Nanobody substitutions at a surface of aspartate 1-decarboxylase

The binder covers a patch of β-strands and adjoining loops on aspartate 1-decarboxylase, where aromatic and aliphatic side chains lie beside a run of glutamates. It is a 118-residue nanobody, numbered sequentially rather than by an antibody scheme. All structures here are modeled, and every effect on binding is a prediction, not a measurement.

Target: MLMNMLRSLLKSKIHRATVTGGDVNYIGSITIDKKLMDLVDLWSGEEVLVVDNTNGERLVTYAIEGEENSGVIFMNGAAAHKIKKGDSITIIAFAQSETRIKSKVILVGKDNKFVNFLGE

Starting binder: EVQLVESGGGLVQPGGSLRLSCAASGYSSKDYTMGWYRQAPGKGREFVAAIIGRDFTIYADSVKGRFTISRDNSKNTVYLQMNSLRAEDTAVYYCAARRILPGGERYWGQGTQVTVSS

Structure prediction before any mutation:
């Protein structure tokens, strides 16, 4: 039996969201508007890479659901030290797969409202 | 074990005001976000307002500018000040607590009726 290569492939991406707040005293995570999570097939508890377009920081955390259609992007715990309210961020999740997968990538605009899917 | 008890509902004329209270027990404010939801007859439960952390607030578009959510951590109580009430605001209002962990379980109070009628 030949073993296929297991690859870490882009699954979910939320482009250029604006951080709405943060609190270092909360348990470490990122709270994300549930509508945005659903659009990119991102589950509560799923590992995400957060890239801060404003300051160049990168960190790994996990997603939790925020109120649907609220535009919330809230940094909980230690992540709030590095990623601040008003920063532009990109939120990325990967999947482990032996075969190619179709990623879901969205652009958000003012108030973190969905704008459109990006190709792929 | 989180327990939530709403109060302050009642009958009010259009344009009037009510203040709802949600007394919480068995919870630490650091571990939960708090919010208000409502359910009108024949409709699903809909989001009204939430408060995250010390003072970050979120409102449904339908209530922005009319409703204000706040909290008093010393009393472990969340409030919803409802002004300029309309017939469309008639519903059972539920306080909710959501744990800041994966899974997003919500705990609900029993609800308090708000009726806006001419």
């Amino acid at each position: 039996m030949l073993m296929n290569m297991l690859r870490s492939l882009l699954k979910s991406k939320i482009h250029r969201a604006t951080v709405t707040g943060g609190d270092v005293n909360y348990i470490g995570s990122i709270t994300i508007d549930k509508k945005l999570m659903d659009l990119v097939d991102l589950w509560s508890g799923e590992e995400v890479l957060v890239v801060d377009n404003t300051n160049g920081e990168r960190l790994v955390t996990y997603a939790i659901e925020g109120e649907e259609n609220s535009g919330v992007i809230f940094m909980n715990g230690a992540a709030a030290h590095k990623i601040k309210k008003g920063d532009s961020i990109t939120i990325i999740a990967f999947a482990q797969s032996e075969t190619r997968i179709k990623s879901k990538v969205i652009l958000v605009g003012k108030d973190n409202k969905f704008v459109n899917f990006l190709g792929e | 074990e989180v327990q939530l008890v709403e109060s302050g509902g009642g009958l009010v004329q259009p344009g009037g005001s009510l203040r709802l209270s949600c007394a919480a027990s068995g919870y630490s404010s650091k571990d939960y976000t708090m919010g208000w939801y409502r359910q009108a007859p024949g409709k699903g439960r809909e989001f009204v307002a939430a408060i995250i952390g010390r003072d970050f607030t979120i409102y449904a578009d339908s209530v922005k500018g009319r409703f204000t959510i706040s909290r008093d951590n010393s009393k472990n109580t969340v409030y919803l000040q409802m002004n300029s009430l309309r017939a469309e605001d008639t519903a059972v209002y539920y306080c909710a607590a959501r744990r800041i962990l994966p899974g997003g379980e919500r705990y609900w109070g029993q609800g308090t009726q708000v009726t806006v009628s001419s």

At the start, the binder's CDR2 residues I52, F56 and I58 together cover target T20, S70, V72 and F74. In CDR3, I100 and P102 lie across target Y26, G45, Y62 and I64, and R98 forms a salt bridge with target E65. Framework residues Y37 and F47 meet target E67. Each mutant is built from, and compared with, the best design so far, called the parent sequence.

Mutant 1. If K30->R, R54->N, F56->M and L101->A are engineered into the binder, the target is predicted to find it a tighter partner. In CDR1, R30 rests against target N25, which the lysine only grazed. In CDR2, N54 remains at the margin of target D23, and the flexible M56 covers target T20, V72 and F74 as the phenylalanine did. In CDR3, A101 gives up the leucine's contact with target I27 and only brushes S44 and I64. No single substitution can be credited, and all four enter the parent sequence.

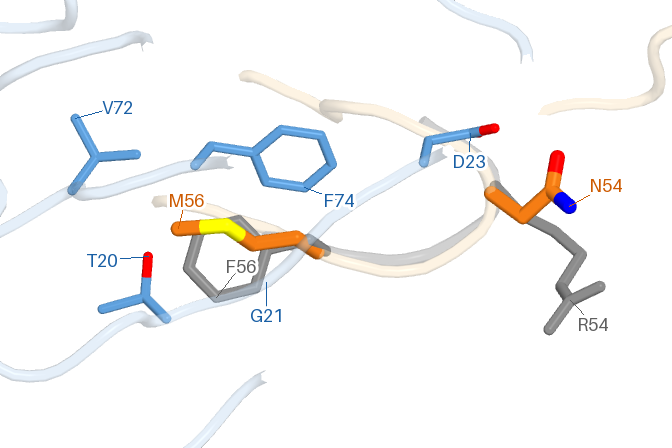
F56->M and R54->N near target T20, D23, V72 and F74, with old side chains gray, new ones orange and target residues blue. Here and below, any dashes link polar atoms that lie close in one sampled model; the description keeps to bonds found in a majority of the models.

Mutant 2. With D31->F, Y32->I, R98->K and A101->P in place, predicted binding is much weaker than for the parent sequence. The model finds no reliable placement for the binder. Of the replaced residues, only R98 made a firm contact, its salt bridge with target E65. Lysine keeps the charge but has less reach, and proline could bend CDR3, although the cause cannot be separated from the two CDR1 substitutions. The set is dropped.

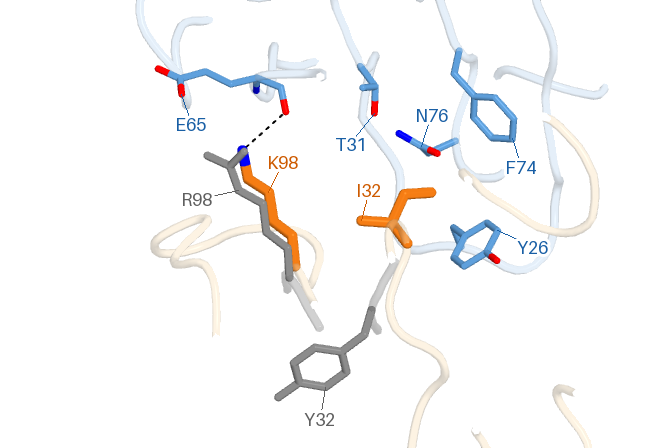
Y32->I and R98->K with target Y26, T31, E65, F74 and N76.

Mutant 3. The combination of S29->M, R30->S, I52->W and M56->V appears to leave predicted binding about the same. In CDR2, the large W52 extends from target F74 to Y26 and V72, while the short V56 keeps F74 but loses T20 and V72. In CDR1, S30 no longer lies against target N25, and M29 finds no lasting contact. Gains and losses may cancel, and the parent sequence stands.

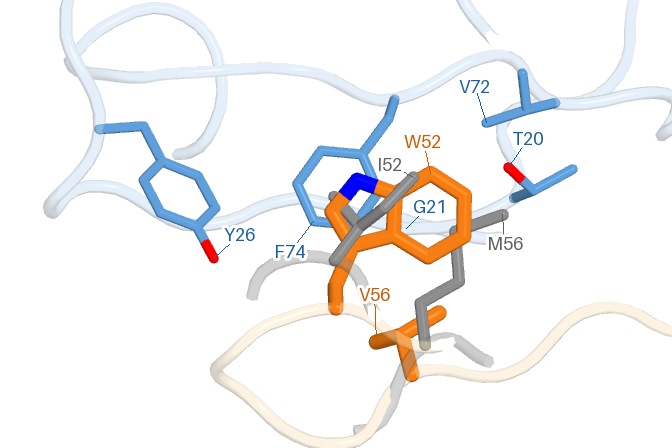
M56->V and I52->W with target T20, G21, Y26, V72 and F74.

Mutant 4. Carrying P102->F, the nanobody is expected to be a much weaker binder than the parent sequence. The CDR3 proline fits against target G45, Y62 and I64, whereas the phenylalanine mutant has no dependable bound arrangement. The site may suit a compact ring, and proline's restricted backbone may also hold the loop in shape. P102 stays.

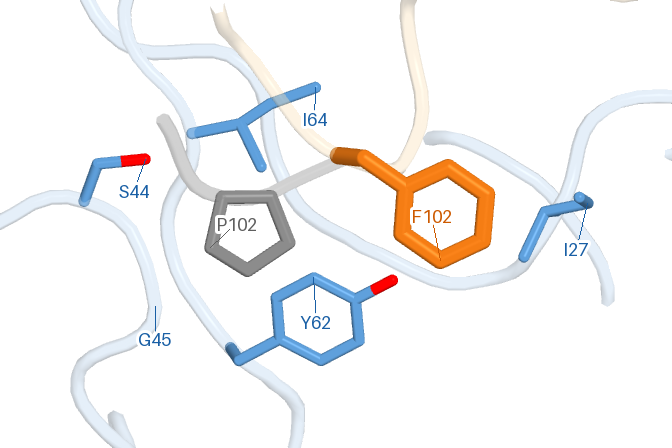
P102->F with target I27, S44, G45, Y62 and I64.

Mutant 5. After G53->E, the modeled binder holds the target about as tightly as the parent sequence does. The CDR2 glycine made a backbone hydrogen bond to target Y26; the glutamate instead lies against Y26, T31 and F74 and hydrogen-bonds to T31. The binder shifts, gaining hydrogen bonds to target E67 and E68 but losing the R98 salt bridge with target E65 and some CDR2 packing. The exchange seems even and is not kept.

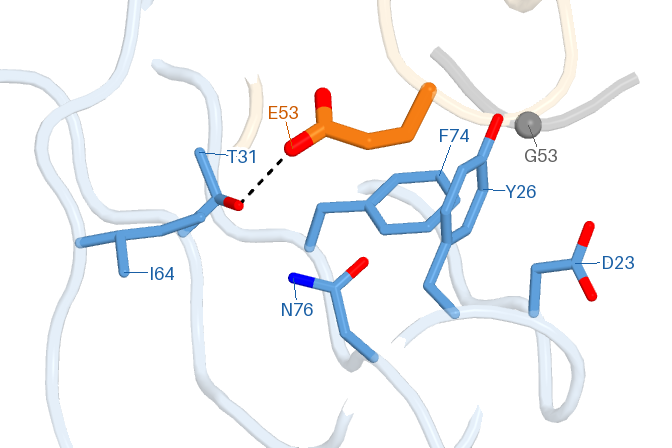
G53->E with target D23, Y26, T31, I64, F74 and N76.

Mutant 6. Relative to the parent sequence, G103->N strengthens the predicted association with the target. The CDR3 glycine's backbone hydrogen bond to target S44 passes to the neighboring P102, and N103 itself makes no consistent contact. The benefit is therefore probably indirect, perhaps because asparagine narrows the conformations open to the loop. N103 joins the parent sequence.

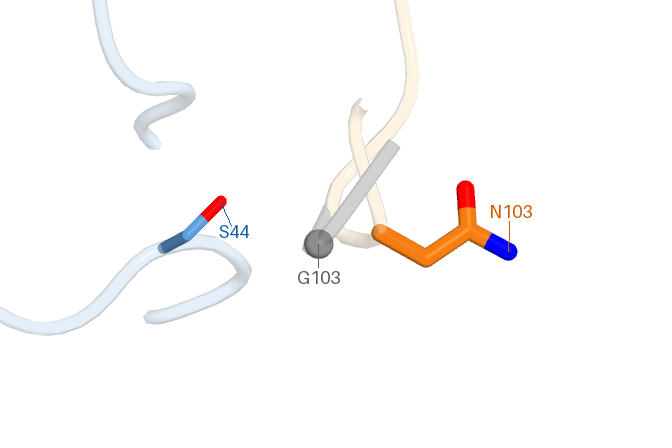
G103->N beside target S44.

Mutant 7. If P102->I is introduced, the target is predicted to find the binder a far looser partner. Proline's hydrogen bond to target S44 and its packing on G45, Y62 and I64 give way to an isoleucine contact with target I27. The binder moves, and G53 loses its hydrogen bond to target Y26. New contacts from binder R30, F47 and R98 do not compensate. Hydrophobicity alone seems insufficient here, and proline is retained.

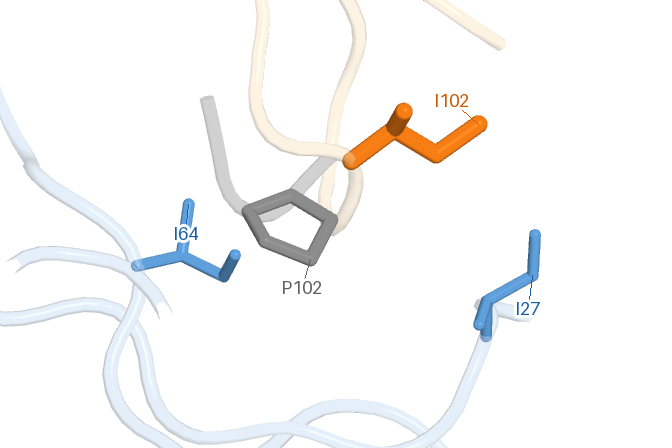
P102->I with target I27 and I64, the old binder laid onto the new pose.

Mutant 8. With R98->Y in place, computed binding is weaker than for the parent sequence. The arginine pairs with target E65, whereas the tyrosine only skims I64 and E65. A neutral ring cannot form that salt bridge, which likely explains the loss on this acidic stretch. R98 stays.

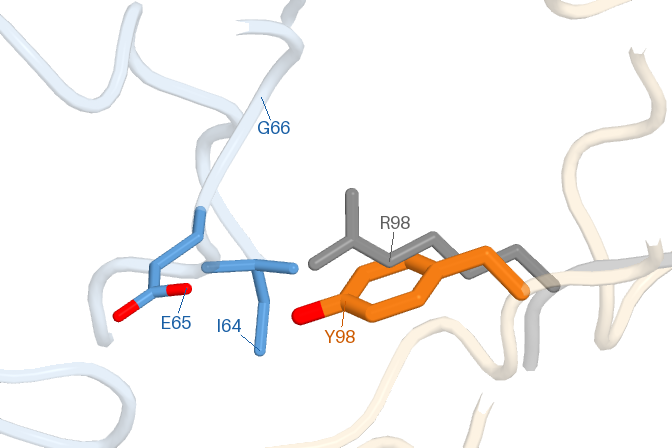
R98->Y with target I64, E65 and G66.

Mutant 9. P102->L appears to impair predicted binding severely. Like isoleucine, leucine leaves target S44, G45, Y62 and I64 for I27, and the displaced binder again loses the bond from G53 to target Y26. A new salt bridge between framework D61 and target K113 does not make up the difference. The similar behavior of two aliphatic residues points to a need for proline's geometry, and the mutant is discarded.

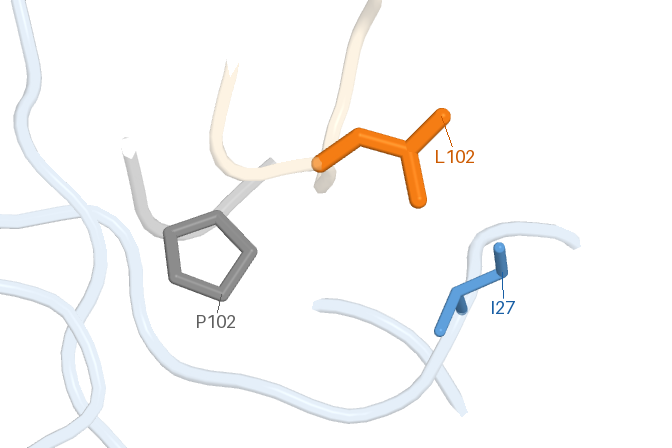
P102->L with target I27, the old binder laid onto the new pose.

Mutant 10. Carrying S29->W, the modeled nanobody is probably a weaker binder than the parent sequence. The CDR1 serine lies at the fringe of target Y26, and the tryptophan makes only glancing contact with D23 and Y26. Its bulk adds no real packing, but the contacts do not explain the decline. Serine remains.

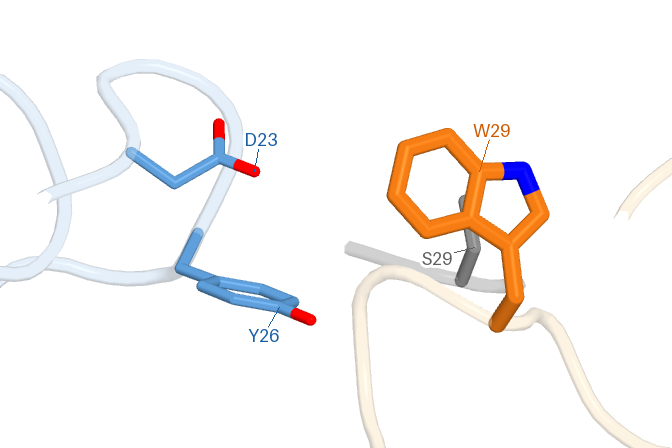
S29->W with target D23 and Y26.

Mutant 11. After R30->A, T33->G, G53->A and P102->F, the binder is predicted to hold the target far more loosely than the parent sequence does. No credible complex emerges. Binder R30 and T33 had only light contacts around target Y26, and G53 had a backbone hydrogen bond to it. P102->F was similarly damaging alone in mutant 4 and may suffice here, so little can be said of the other three. None is kept.

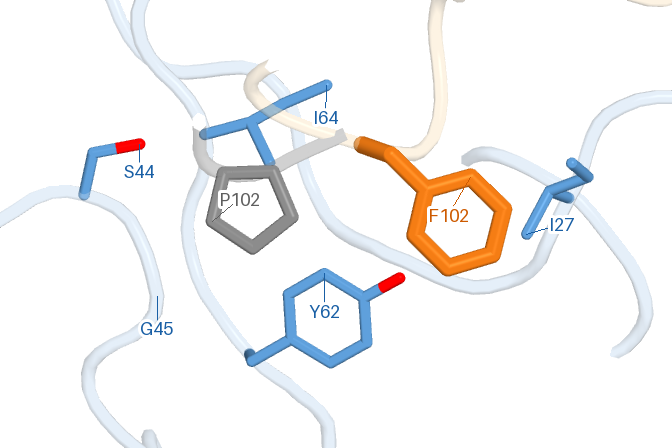
P102->F with target I27, S44, G45, Y62 and I64, the mutant laid onto the earlier design's pose.

Mutant 12. Relative to the parent sequence, I52->M greatly strengthens the predicted association. Both CDR2 side chains rest on target F74, but the binder settles differently. R30 gains hydrogen bonds to target N25 and Y26, and T33 meets target E67. In return, G53 loses its bond to target Y26, M56 leaves target V72, and P102 leaves target G45. The unbranched, flexible methionine may let the binder seat more favorably while still covering the aromatic ring. M52 enters the parent sequence.

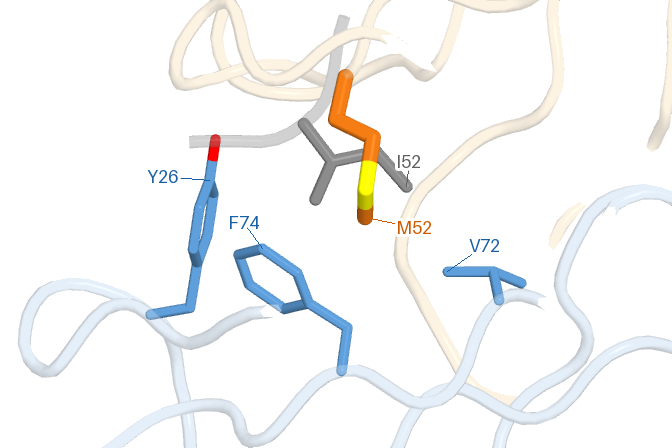
I52->M with target Y26, V72 and F74.

Mutant 13. If N54->W, I100->W, P102->T and R106->K are engineered together, the target is expected to find the binder a much looser partner. The model cannot place it with confidence. All four original residues have roles: N54 contacts target Y26 and F74, I100 rests on Y26, P102 meets S44, Y62 and I64, and R106 forms salt bridges with E67 and E68. Losing proline is a plausible cause, though two tryptophans could also crowd target Y26. The parent sequence is unchanged.

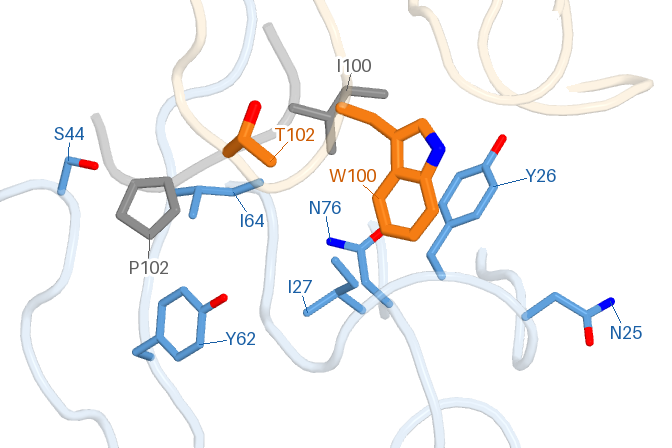
I100->W and P102->T with target N25, Y26, I27, S44, Y62, I64 and N76.

Mutant 14. With N54->S in place, predicted binding is about the same as for the parent sequence. Serine keeps the backbone hydrogen bond to target Y26 and trades contact with F74 for D23, while binder G53 regains its bond to Y26. A backbone bond needs no particular side chain, which may be why either small polar residue serves. N54 is retained.

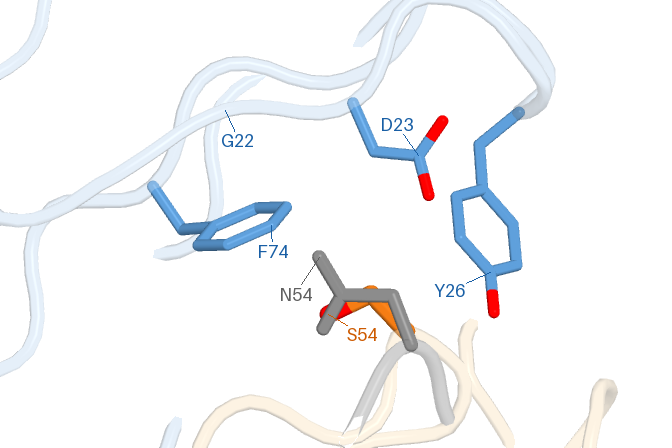
N54->S with target G22, D23, Y26 and F74.

Mutant 15. M56->F, a return to the starting residue, appears to impair modeled binding. The ring adds target T20 to the methionine's contact with F74, and binder G53 and N54 gain hydrogen bonds. However, N54 comes away from target F74, and R98 from target G66 and E67. The rigid ring may fit this parent less well than a pliable chain, despite touching more of the target. M56 stays.

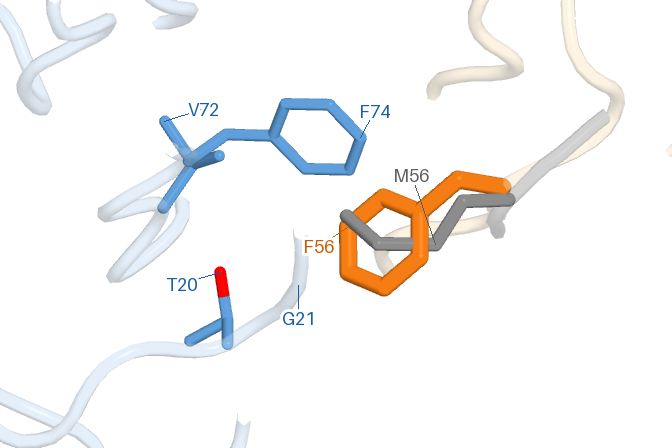
M56->F with target T20, G21, V72 and F74.

Mutant 16. Carrying I58->R, the nanobody is predicted to be a far weaker binder than the parent sequence. The CDR2 isoleucine sits against target S70 and V72, and with arginine there is no trustworthy docked structure. A long, charged side chain probably suits this small, partly nonpolar spot poorly, even with acidic residues nearby. The substitution is dropped.

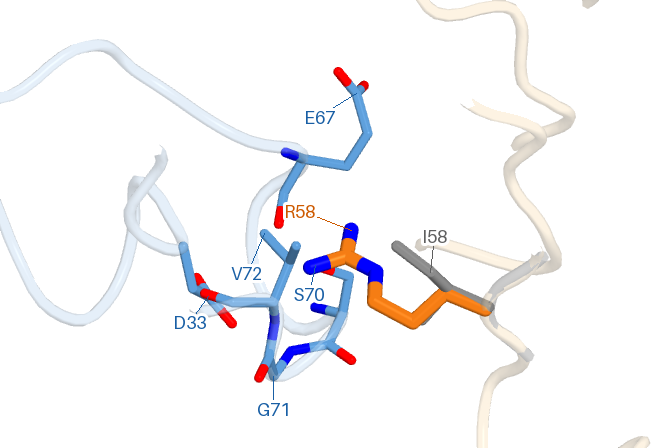
I58->R with target D33, E67, S70, G71 and V72, the mutant laid onto the earlier design's pose.

Mutant 17. After G53->D, the binder is computed to hold the target much more loosely than the parent sequence does. The glycine only brushes target Y26, yet aspartate leaves the binding mode unresolved. Glutamate was tolerated in an earlier parent, so charge alone is an unlikely explanation. Aspartate may be too short to reach target T31, or the repositioned binder may leave less room. G53 remains.

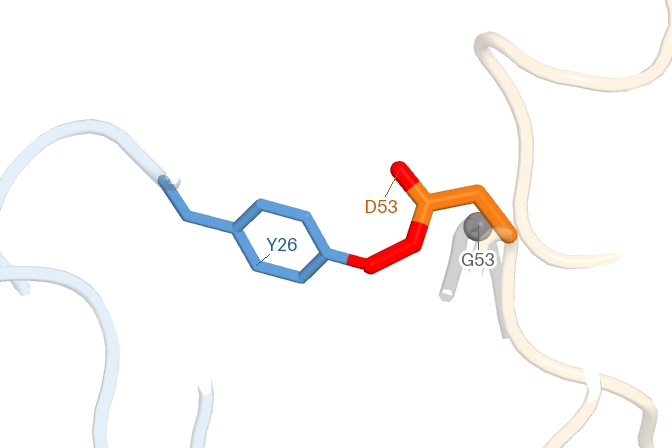
G53->D beside target Y26.

The best design is mutant 12, which carries K30->R, I52->M, R54->N, F56->M, L101->A and G103->N. Its interface is modeled with confidence, and it is predicted to bind far better than the starting binder.

Final binder: EVQLVESGGGLVQPGGSLRLSCAASGYSSRDYTMGWYRQAPGKGREFVAAIMGNDMTIYADSVKGRFTISRDNSKNTVYLQMNSLRAEDTAVYYCAARRIAPNGERYWGQGTQVTVSS

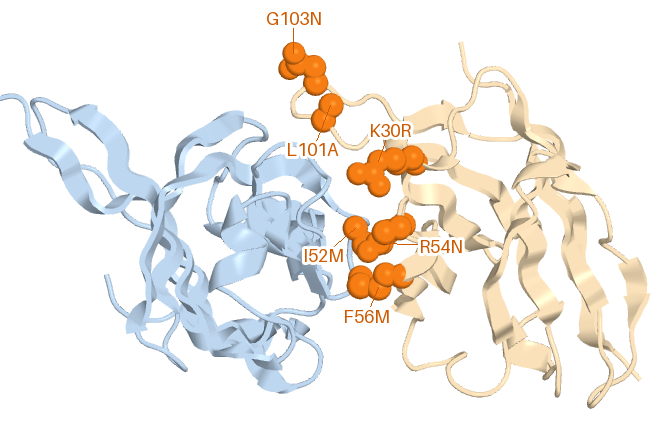
The final complex, with the target pale blue, the binder pale orange and side chains that differ from the start as orange spheres.

Against this target, the predictions favor proline at binder position 102, packed on target Y62 and I64 and bonded through its backbone to S44, with asparagine preferred over glycine at 103. They favor flexible methionines at 52 and 56 over target F74, and isoleucine at 58 against target S70 and V72. Target E65, E67 and E68 are met by positive charge from binder R98 and R106, supported by framework Y37 and F47, though only R98 was tested alone. Binder R30, I100 and a small polar residue at 54 surround target Y26, while framework D61 and K64 pair with target K113 and D111. The predictions argue against replacing P102, and against tryptophan at 29, aspartate at 53, phenylalanine at 56, arginine at 58 and tyrosine at 98.